The starting design is a helical minibinder of 74 residues, modelled with its third and fourth helices resting against a lipoate–protein ligase from Nitrososphaerota.

The binder begins as: DNEFEYYKRRAMELLEIARKNGKASEGTAKEIIDLLIKLGLELIAYRYRVVAAKGDRRTFVGIVKRIERVVEEL

The target's sequence is: MNSNQDEIITAATTTKLGKIIKIKLAYKQESQLIHSIRITGDFFVHPEETIEQLEQGLCGVKLEKEDLKNKIQLVLKNSEFFGFEIDSLVDVILGTKGDKNKI

In silico complex, binder last:
Amino acid sequence: MNSNQDEIITAATTTKLGKIIKIKLAYKQESQLIHSIRITGDFFVHPEETIEQLEQGLCGVKLEKEDLKNKIQLVLKNSEFFGFEIDSLVDVILGTKGDKNKI
Amino acid sequence: DNEFEYYKRRAMELLEIARKNGKASEGTAKEIIDLLIKLGLELIAYRYRVVAAKGDRRTFVGIVKRIERVVEEL
Repeated sequence: MNSNQDEIITAATTTKLGKIIKIKLAYKQESQLIHSIRITGDFFVHPEETIEQLEQGLCGVKLEKEDLKNKIQLVLKNSEFFGFEIDSLVDVILGTKGDKNKI
Repeated sequence: DNEFEYYKRRAMELLEIARKNGKASEGTAKEIIDLLIKLGLELIAYRYRVVAAKGDRRTFVGIVKRIERVVEEL
């Protein structure tokens, strides 16, 4: 529908940073803005709704290391999380961009 | 892998029942924990065990929905 050459590209990765983490990413090719993202795996975040808040908060964020890190830190500011480090999560999300066509 | 897909389907079945009931029997809870471990979800299995033993109904339903989301994506 957006014929302005900012196509939505989908990509996915499964990574094991000690524990399994799976990313499903849709992003706008020209702007490099996240359209949607799903983050699952063997980790937990408390309060439980925080992971959905993170997924929603990442929409519209540029796929850049500092932009991702700043938003993730902000959303997780007052939460407890186990099973990943923020820097590792940033790297996995960025790496998902390069994993198009990987299952 | 047939075995992995079976564990996934079985876990989803039991999690749905637990979510709808707002609780799980001791036997069902143990089976869910065992399945989650077989699926490689050790941290999640630990959290489920804690919540199932000590959580209230709302917290229990919340964690089950979270786990369903994770298992569905495996």

Every structure and binding effect here is a computed estimate, presumably a sensible one, and none has been measured.

The binder's Leu41, Glu42, Leu43 and Ile44, where a loop runs into helix 3, gather around the target's loop residue Asp42, and the last three make backbone hydrogen bonds with it. A turn further on, the binder's Arg47 meets the target's Phe44, His46 and Glu48. From helix 4, Arg69 pairs with the target's Glu55, Val70 lies on its Gly41, and Glu73 reaches its positively charged strand residues Lys24 and Arg38.

What does the mutation Ile44→Lys do to this binder? Predicted binding is greatly reduced. Isoleucine rests against the target's Asp42, and with lysine the model finds no reliable placement for the binder. A positive charge beside an aspartate sounds attractive, but this spot probably needs nonpolar packing more. The starting design remains the running best.

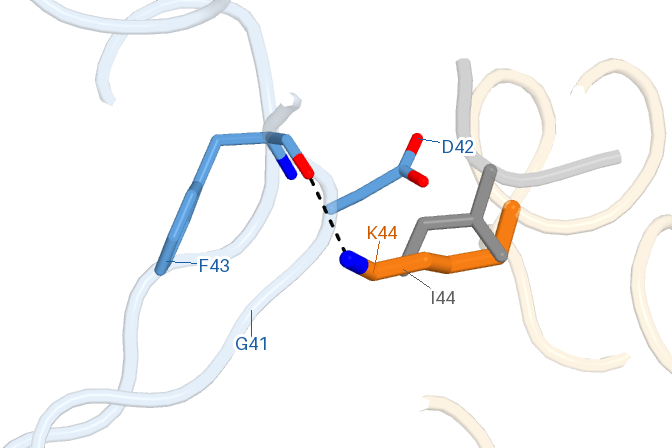
Ile44→Lys beside the target's Gly41, Asp42 and Phe43, with the old side chain gray, the new one orange and target residues blue. Each close-up shows one of several predicted models, with close polar atoms joined by dashes; the text goes by what most predictions agree on, which may be fewer bonds.

And how does lysine fare one position earlier, as Leu43→Lys? It comes out behind in the prediction. Leucine lies against the target's Lys19 and Asp42, whereas the variant's position on the target is uncertain. Repulsion from Lys19 is a plausible cause, and leucine stays.

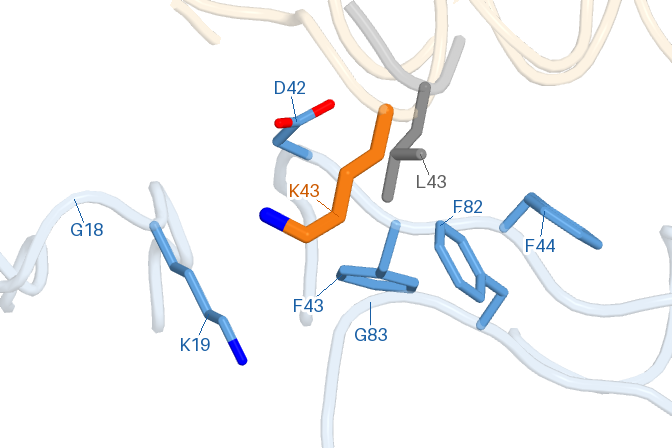
Leu43→Lys among the target's Lys19, Asp42, Phe44 and Phe82.

What should we expect from Ile44→Leu + Val70→Thr? Predicted binding is improved, and both mutations enter the running best. Leu44 keeps the packing and the backbone hydrogen bond with the target's Asp42. Threonine, about the size of valine, still lies on the target's Gly41, and its hydroxyl adds a hydrogen bond to that residue's backbone. Nearby, the binder's Glu72 gains a salt bridge to the target's Arg38, while Glu73 stops packing against that arginine. The new hydrogen bond is an appealing explanation, but the mutations arrive together and neither can claim the gain alone.

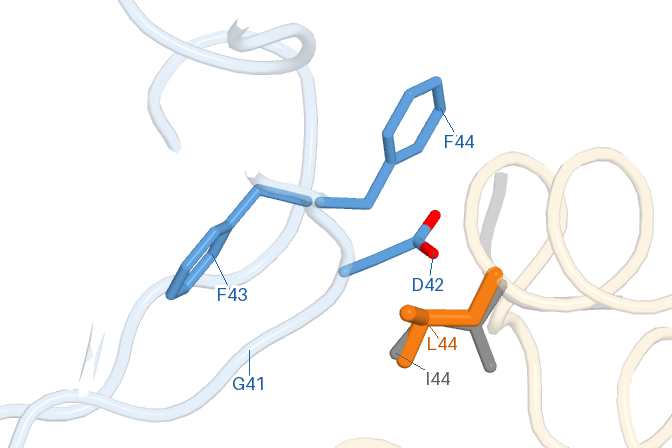
Ile44→Leu beside the target's Gly41, Asp42, Phe43 and Phe44.

What happens in the binder's loop with Leu41→Arg? The variant falls far behind in the prediction and is set aside. Leucine touches the target's Asp42, and although arginine could in principle pair with that acid, no trustworthy complex emerges. Leucine may help hold the loop in shape at the entrance to helix 3.

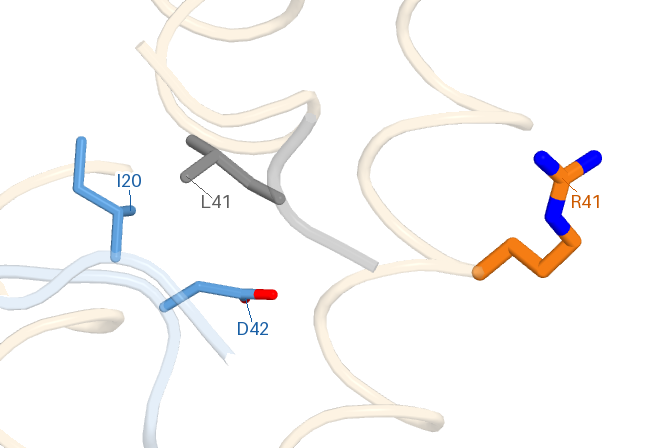
Leu41→Arg, laid onto the earlier design's pose, near the target's Ile20 and Asp42.

Suppose the hydroxyl at position 70 rides on a ring, as in Thr70→Tyr? Predicted binding drops sharply, so threonine is kept. Tyrosine lies against the target's Thr40 and Phe43 and gives up the hydrogen bond to Gly41. The binder gains contacts elsewhere, including one from Arg66 to the backbone of the target's Glu48, but its Leu44 no longer packs against the target's Asp42 and its Glu72 loses Arg38. The ring is probably too large for the close approach that a target glycine allows.

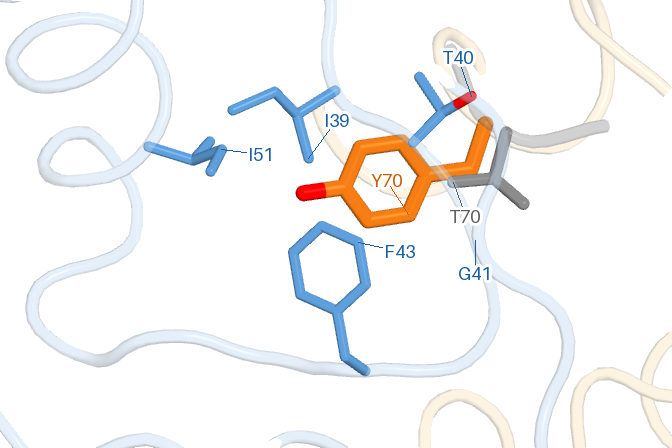
Thr70→Tyr with the target's Thr40, Gly41 and Phe43.

How does Arg47→Tyr + Gly62→Arg compare with the running best? It comes out behind in the prediction, and neither mutation is kept. Tyr47 still touches the target's Phe44 and hydrogen-bonds to Glu48 and the Val45 backbone, but lacks arginine's salt bridge to Glu48 and hydrogen bond to His46. Arg62 reaches the target's Glu48 and Glu49 and pairs with Glu52, while the binder's Arg69 and Glu72 lose salt bridges to Glu52 and Arg38, respectively. The losses may outweigh the gains, though we cannot tell which mutation is responsible.

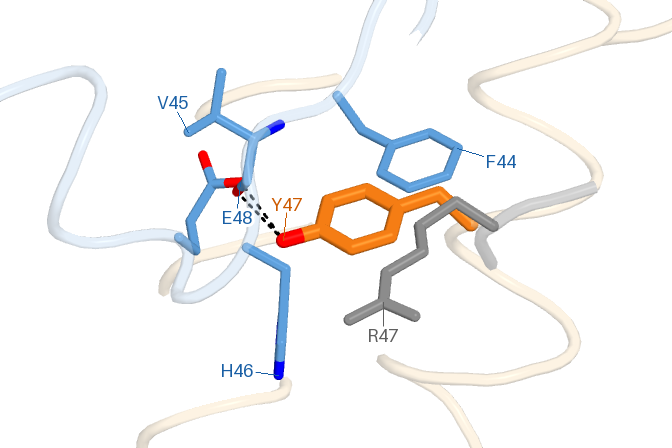
Arg47→Tyr facing the target's Phe44, Val45, His46 and Glu48.

What if two side chains stay hydrophobic but change shape, with Leu43→Phe + Leu44→Val? Predicted binding is much reduced, and both leucines remain. They fit around the target's Asp42, while the variant has no dependable docking. The bulk of phenylalanine could be at fault, or the shorter reach and weaker helix preference of valine, or both.

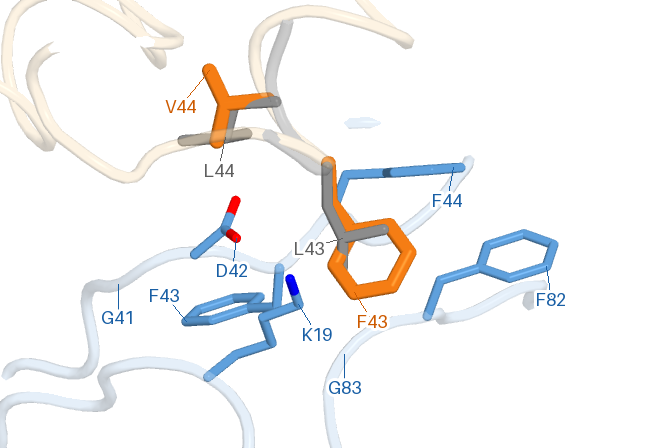
Leu43→Phe + Leu44→Val near the target's Lys19, Asp42, Phe44 and Phe82.

What comes of shortening an acid by one carbon, with Glu73→Asp? This variant comes out far ahead in the prediction and becomes the running best. Aspartate keeps the salt bridges to the target's Lys24 and Arg38 and the backbone hydrogen bond with Lys22. It adds a hydrogen bond to Thr40 and packs against Arg38 in place of Lys24. The binder's Arg69 also gains a backbone hydrogen bond with Arg38, though it loses its salt bridge to the target's Glu52. The shorter side chain seems to let helix 4 sit more snugly on the strands.

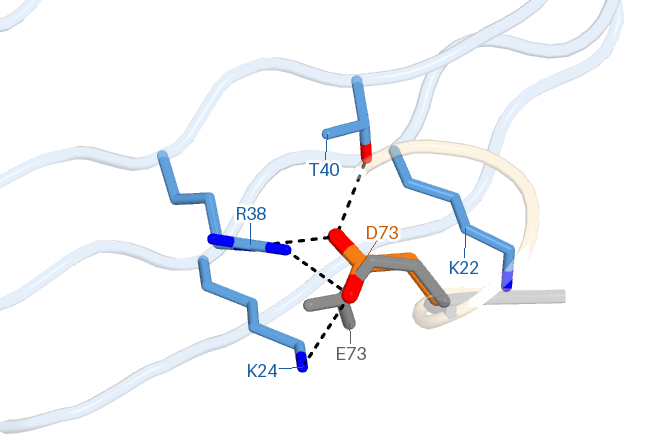
Glu73→Asp among the target's Lys22, Lys24, Arg38 and Thr40.

Given the target's nearby Lys19, how does Leu43→Glu perform? Predicted binding falls steeply, and the mutation is dropped. Glutamate keeps the backbone hydrogen bond with the target's Asp42 and touches Phe82, but leaves Lys19 instead of pairing with it. The binder's Arg47 also loses its bonds to the target's His46 and Glu48. Since lysine also does poorly here, the position appears to dislike either charge.

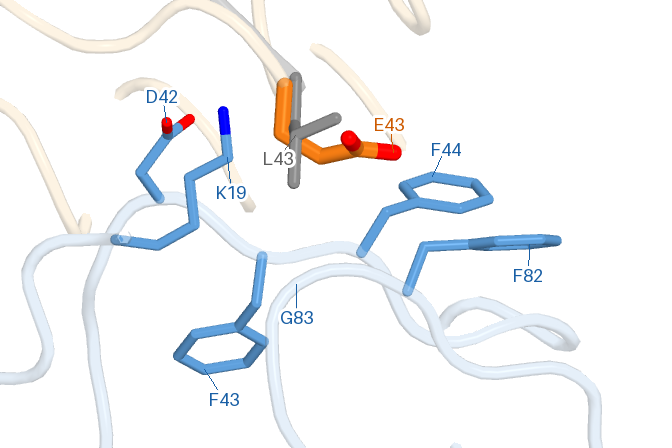
Leu43→Glu beside the target's Lys19, Asp42 and Phe82.

What about shortening another acid, with Glu42→Asp? Predicted binding is essentially unchanged, and the running best keeps glutamate. The salt bridge to the target's Lys19 disappears, while the backbone hydrogen bond with the target's Asp42 survives. That salt bridge may be worth little, or its loss may be offset as the binder's Arg69 regains the target's Glu52.

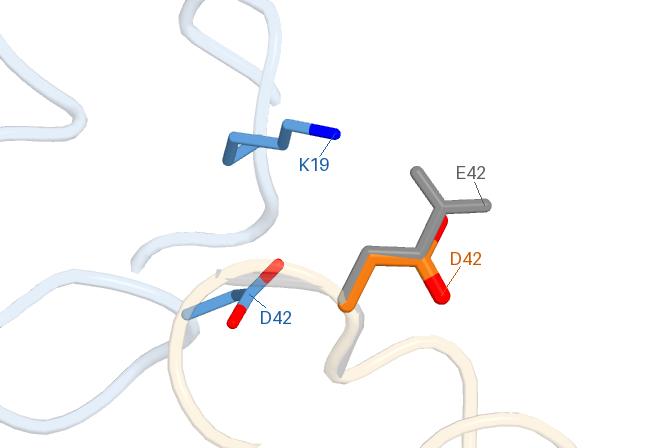
Glu42→Asp next to the target's Lys19 and Asp42.

Where does Arg66→Asn land, removing a positive charge opposite an acidic patch? It comes out ahead in the prediction and joins the running best. Arginine stretches over the target's Glu48, Ile51 and Glu52, forming a salt bridge with the last. Asparagine trades all this for a hydrogen bond to the Glu48 backbone, and the binder's Arg69 gains one to the backbone of the target's Ile39. A short, well-placed polar group apparently serves better here than a long, flexible charged one.

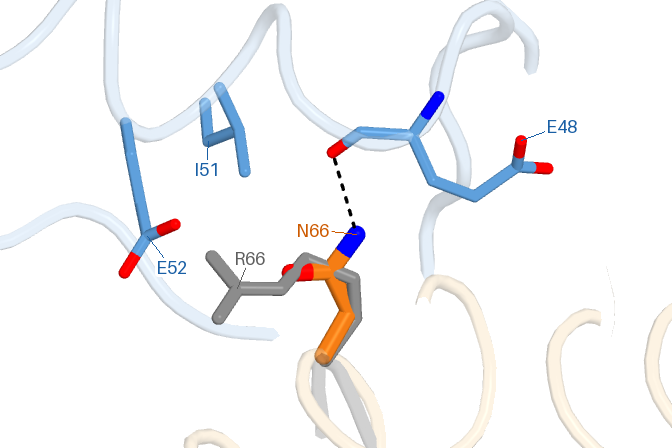
Arg66→Asn opposite the target's Glu48, Ile51 and Glu52.

What follows from Leu43→Pro + Gly62→Ser? The result is a large reduction in predicted binding, with no credible arrangement of the complex, and neither mutation is carried forward. Gly62 only grazes the target's Glu48, whereas Leu43 makes a backbone hydrogen bond with the target's Asp42. Proline has no amide hydrogen to donate, making it the likelier culprit, although the pair does not isolate it.

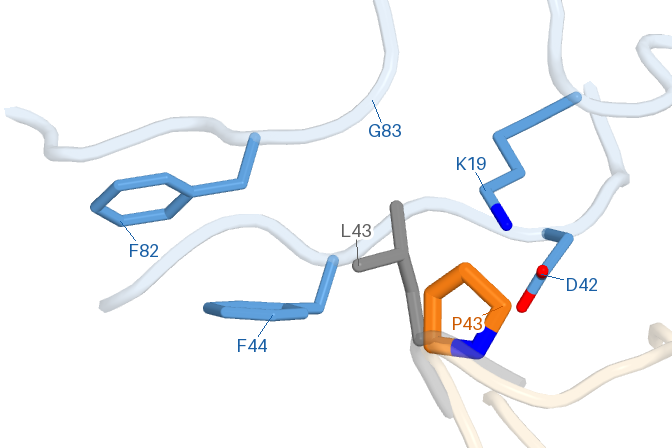
Leu43→Pro, laid onto the earlier design's pose, near the target's Lys19, Asp42 and Phe82.

And if position 43 turns polar but stays neutral, in Glu42→Asp + Leu43→Asn? The prediction puts the variant about level with the running best, which stays as it is. Both positions lose touch with the target's Lys19 but keep their backbone hydrogen bonds with its Asp42. Asparagine adds a hydrogen bond to that residue's backbone and lies against the target's Phe44 and Phe82. So leucine is replaceable, at least in this pairing, perhaps because asparagine is similar in size and uncharged.

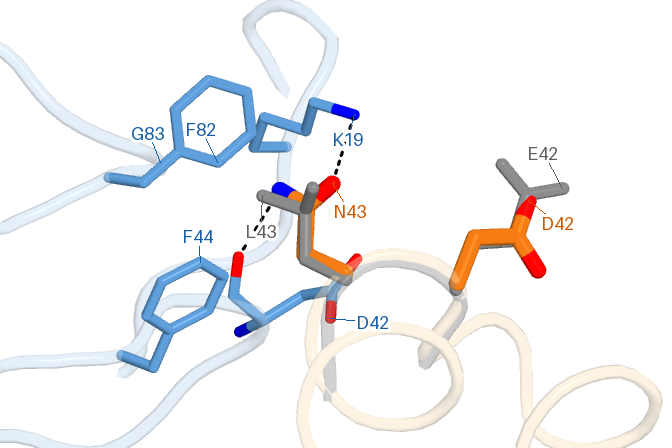
Glu42→Asp + Leu43→Asn with the target's Lys19, Asp42, Phe44 and Phe82.

The binder's Arg69 sits close to a like charge, the target's Arg38, so what does Arg69→Gln do? It reduces predicted binding, and arginine is retained. Glutamine removes the repulsion and keeps the backbone hydrogen bond with Arg38. However, it loses the salt bridge to the target's Glu55, the hydrogen bond to the Ile39 backbone and the packing against Arg38 and Thr40. Together these probably more than pay for the awkward charge.

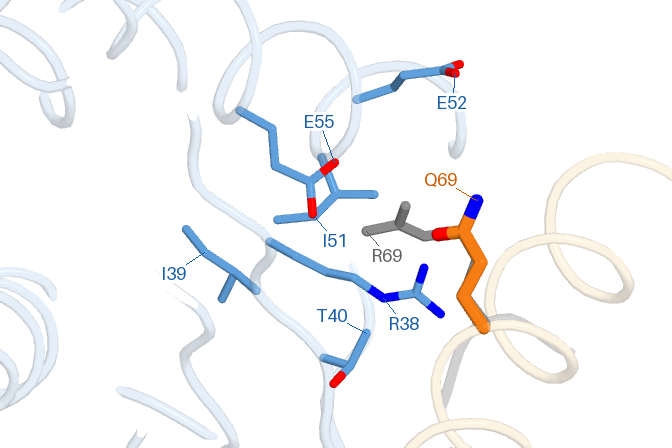
Arg69→Gln among the target's Arg38, Ile39, Thr40 and Glu55.

Back in the binder's loop, how does the uncharged Leu41→Gln fare? It finishes far behind in the prediction. As with arginine, the leucine that leans on the target's Asp42 is gone and the binder cannot be placed with confidence. Charge alone cannot explain both results, which suggests that leucine's hydrophobic character or shape matters, and it stays.

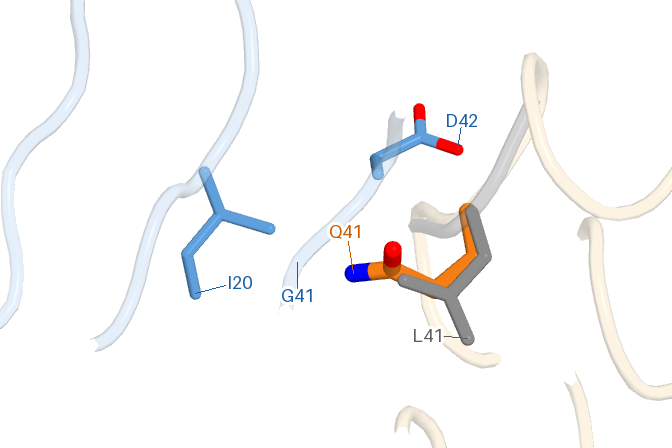
Leu41→Gln, laid onto the earlier design's pose, by the target's Ile20, Gly41 and Asp42.

What is the effect of Leu74→Ile at the binder's C-terminus? Predicted binding hardly moves, and leucine is kept. Either side chain only brushes the target's Ile20 and Lys22, so a change in branching presumably has little to act on.

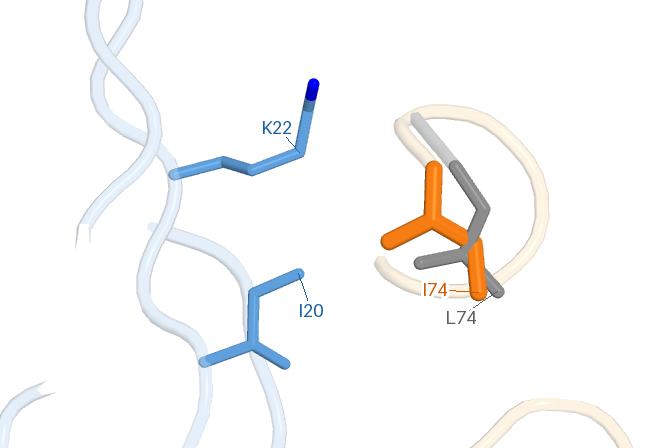
Leu74→Ile near the target's Ile20 and Lys22.

What happens when Gly62→Leu puts a hydrophobic side chain on helix 4? The variant roughly ties with the running best in the prediction and is not adopted. Where glycine scarcely reaches the target's Glu48, leucine rests on Glu48 and Glu49, and the binder's Lys65 gains a salt bridge to the target's Glu52. The extra contacts bring no clear benefit, perhaps because an acidic surface offers leucine little.

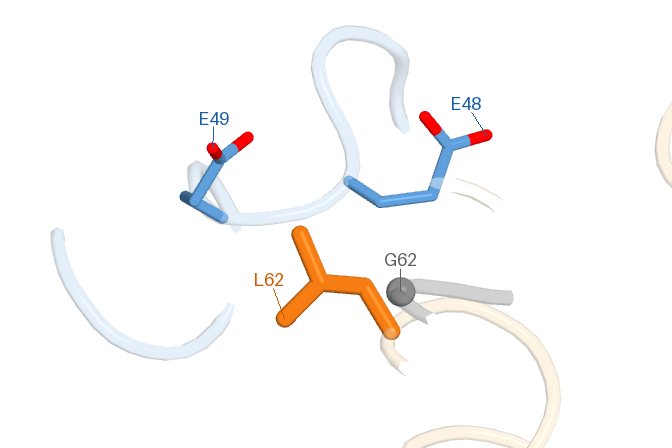
Gly62→Leu beside the target's Glu48 and Glu49.

The best design overall carries Ile44→Leu + Arg66→Asn + Val70→Thr + Glu73→Asp. It comes out far ahead of the start in the prediction, with a confidently modelled interface.

Its sequence is: DNEFEYYKRRAMELLEIARKNGKASEGTAKEIIDLLIKLGLELLAYRYRVVAAKGDRRTFVGIVKNIERTVEDL

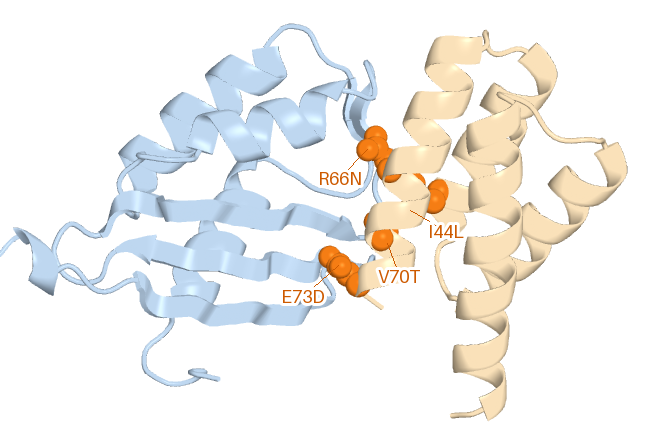
The whole final complex, with the target pale blue, the binder pale orange and side chains that differ from the start as orange spheres.

What, then, does this target want from a binder? Around its Asp42, the predictions favor backbone hydrogen bonds from binder positions 42 to 44, with leucine at 41, leucine or isoleucine at 44, and a medium-sized neutral residue at 43. Arginine at 47 appears to suit the target's His46 and Glu48. Along helix 4 they favor short polar side chains: asparagine at 66 and probably threonine at 70 to bond with the target's backbone, and especially aspartate at 73 to meet its Lys24, Arg38 and Thr40. Position 69 does better with the long reach of arginine.

The predictions disfavor charge or probably proline at 43, lysine at 44, polar replacements at 41 and a bulky ring at 70. Conservative changes at 42 and 74, or leucine at 62, leave predicted binding about where it is.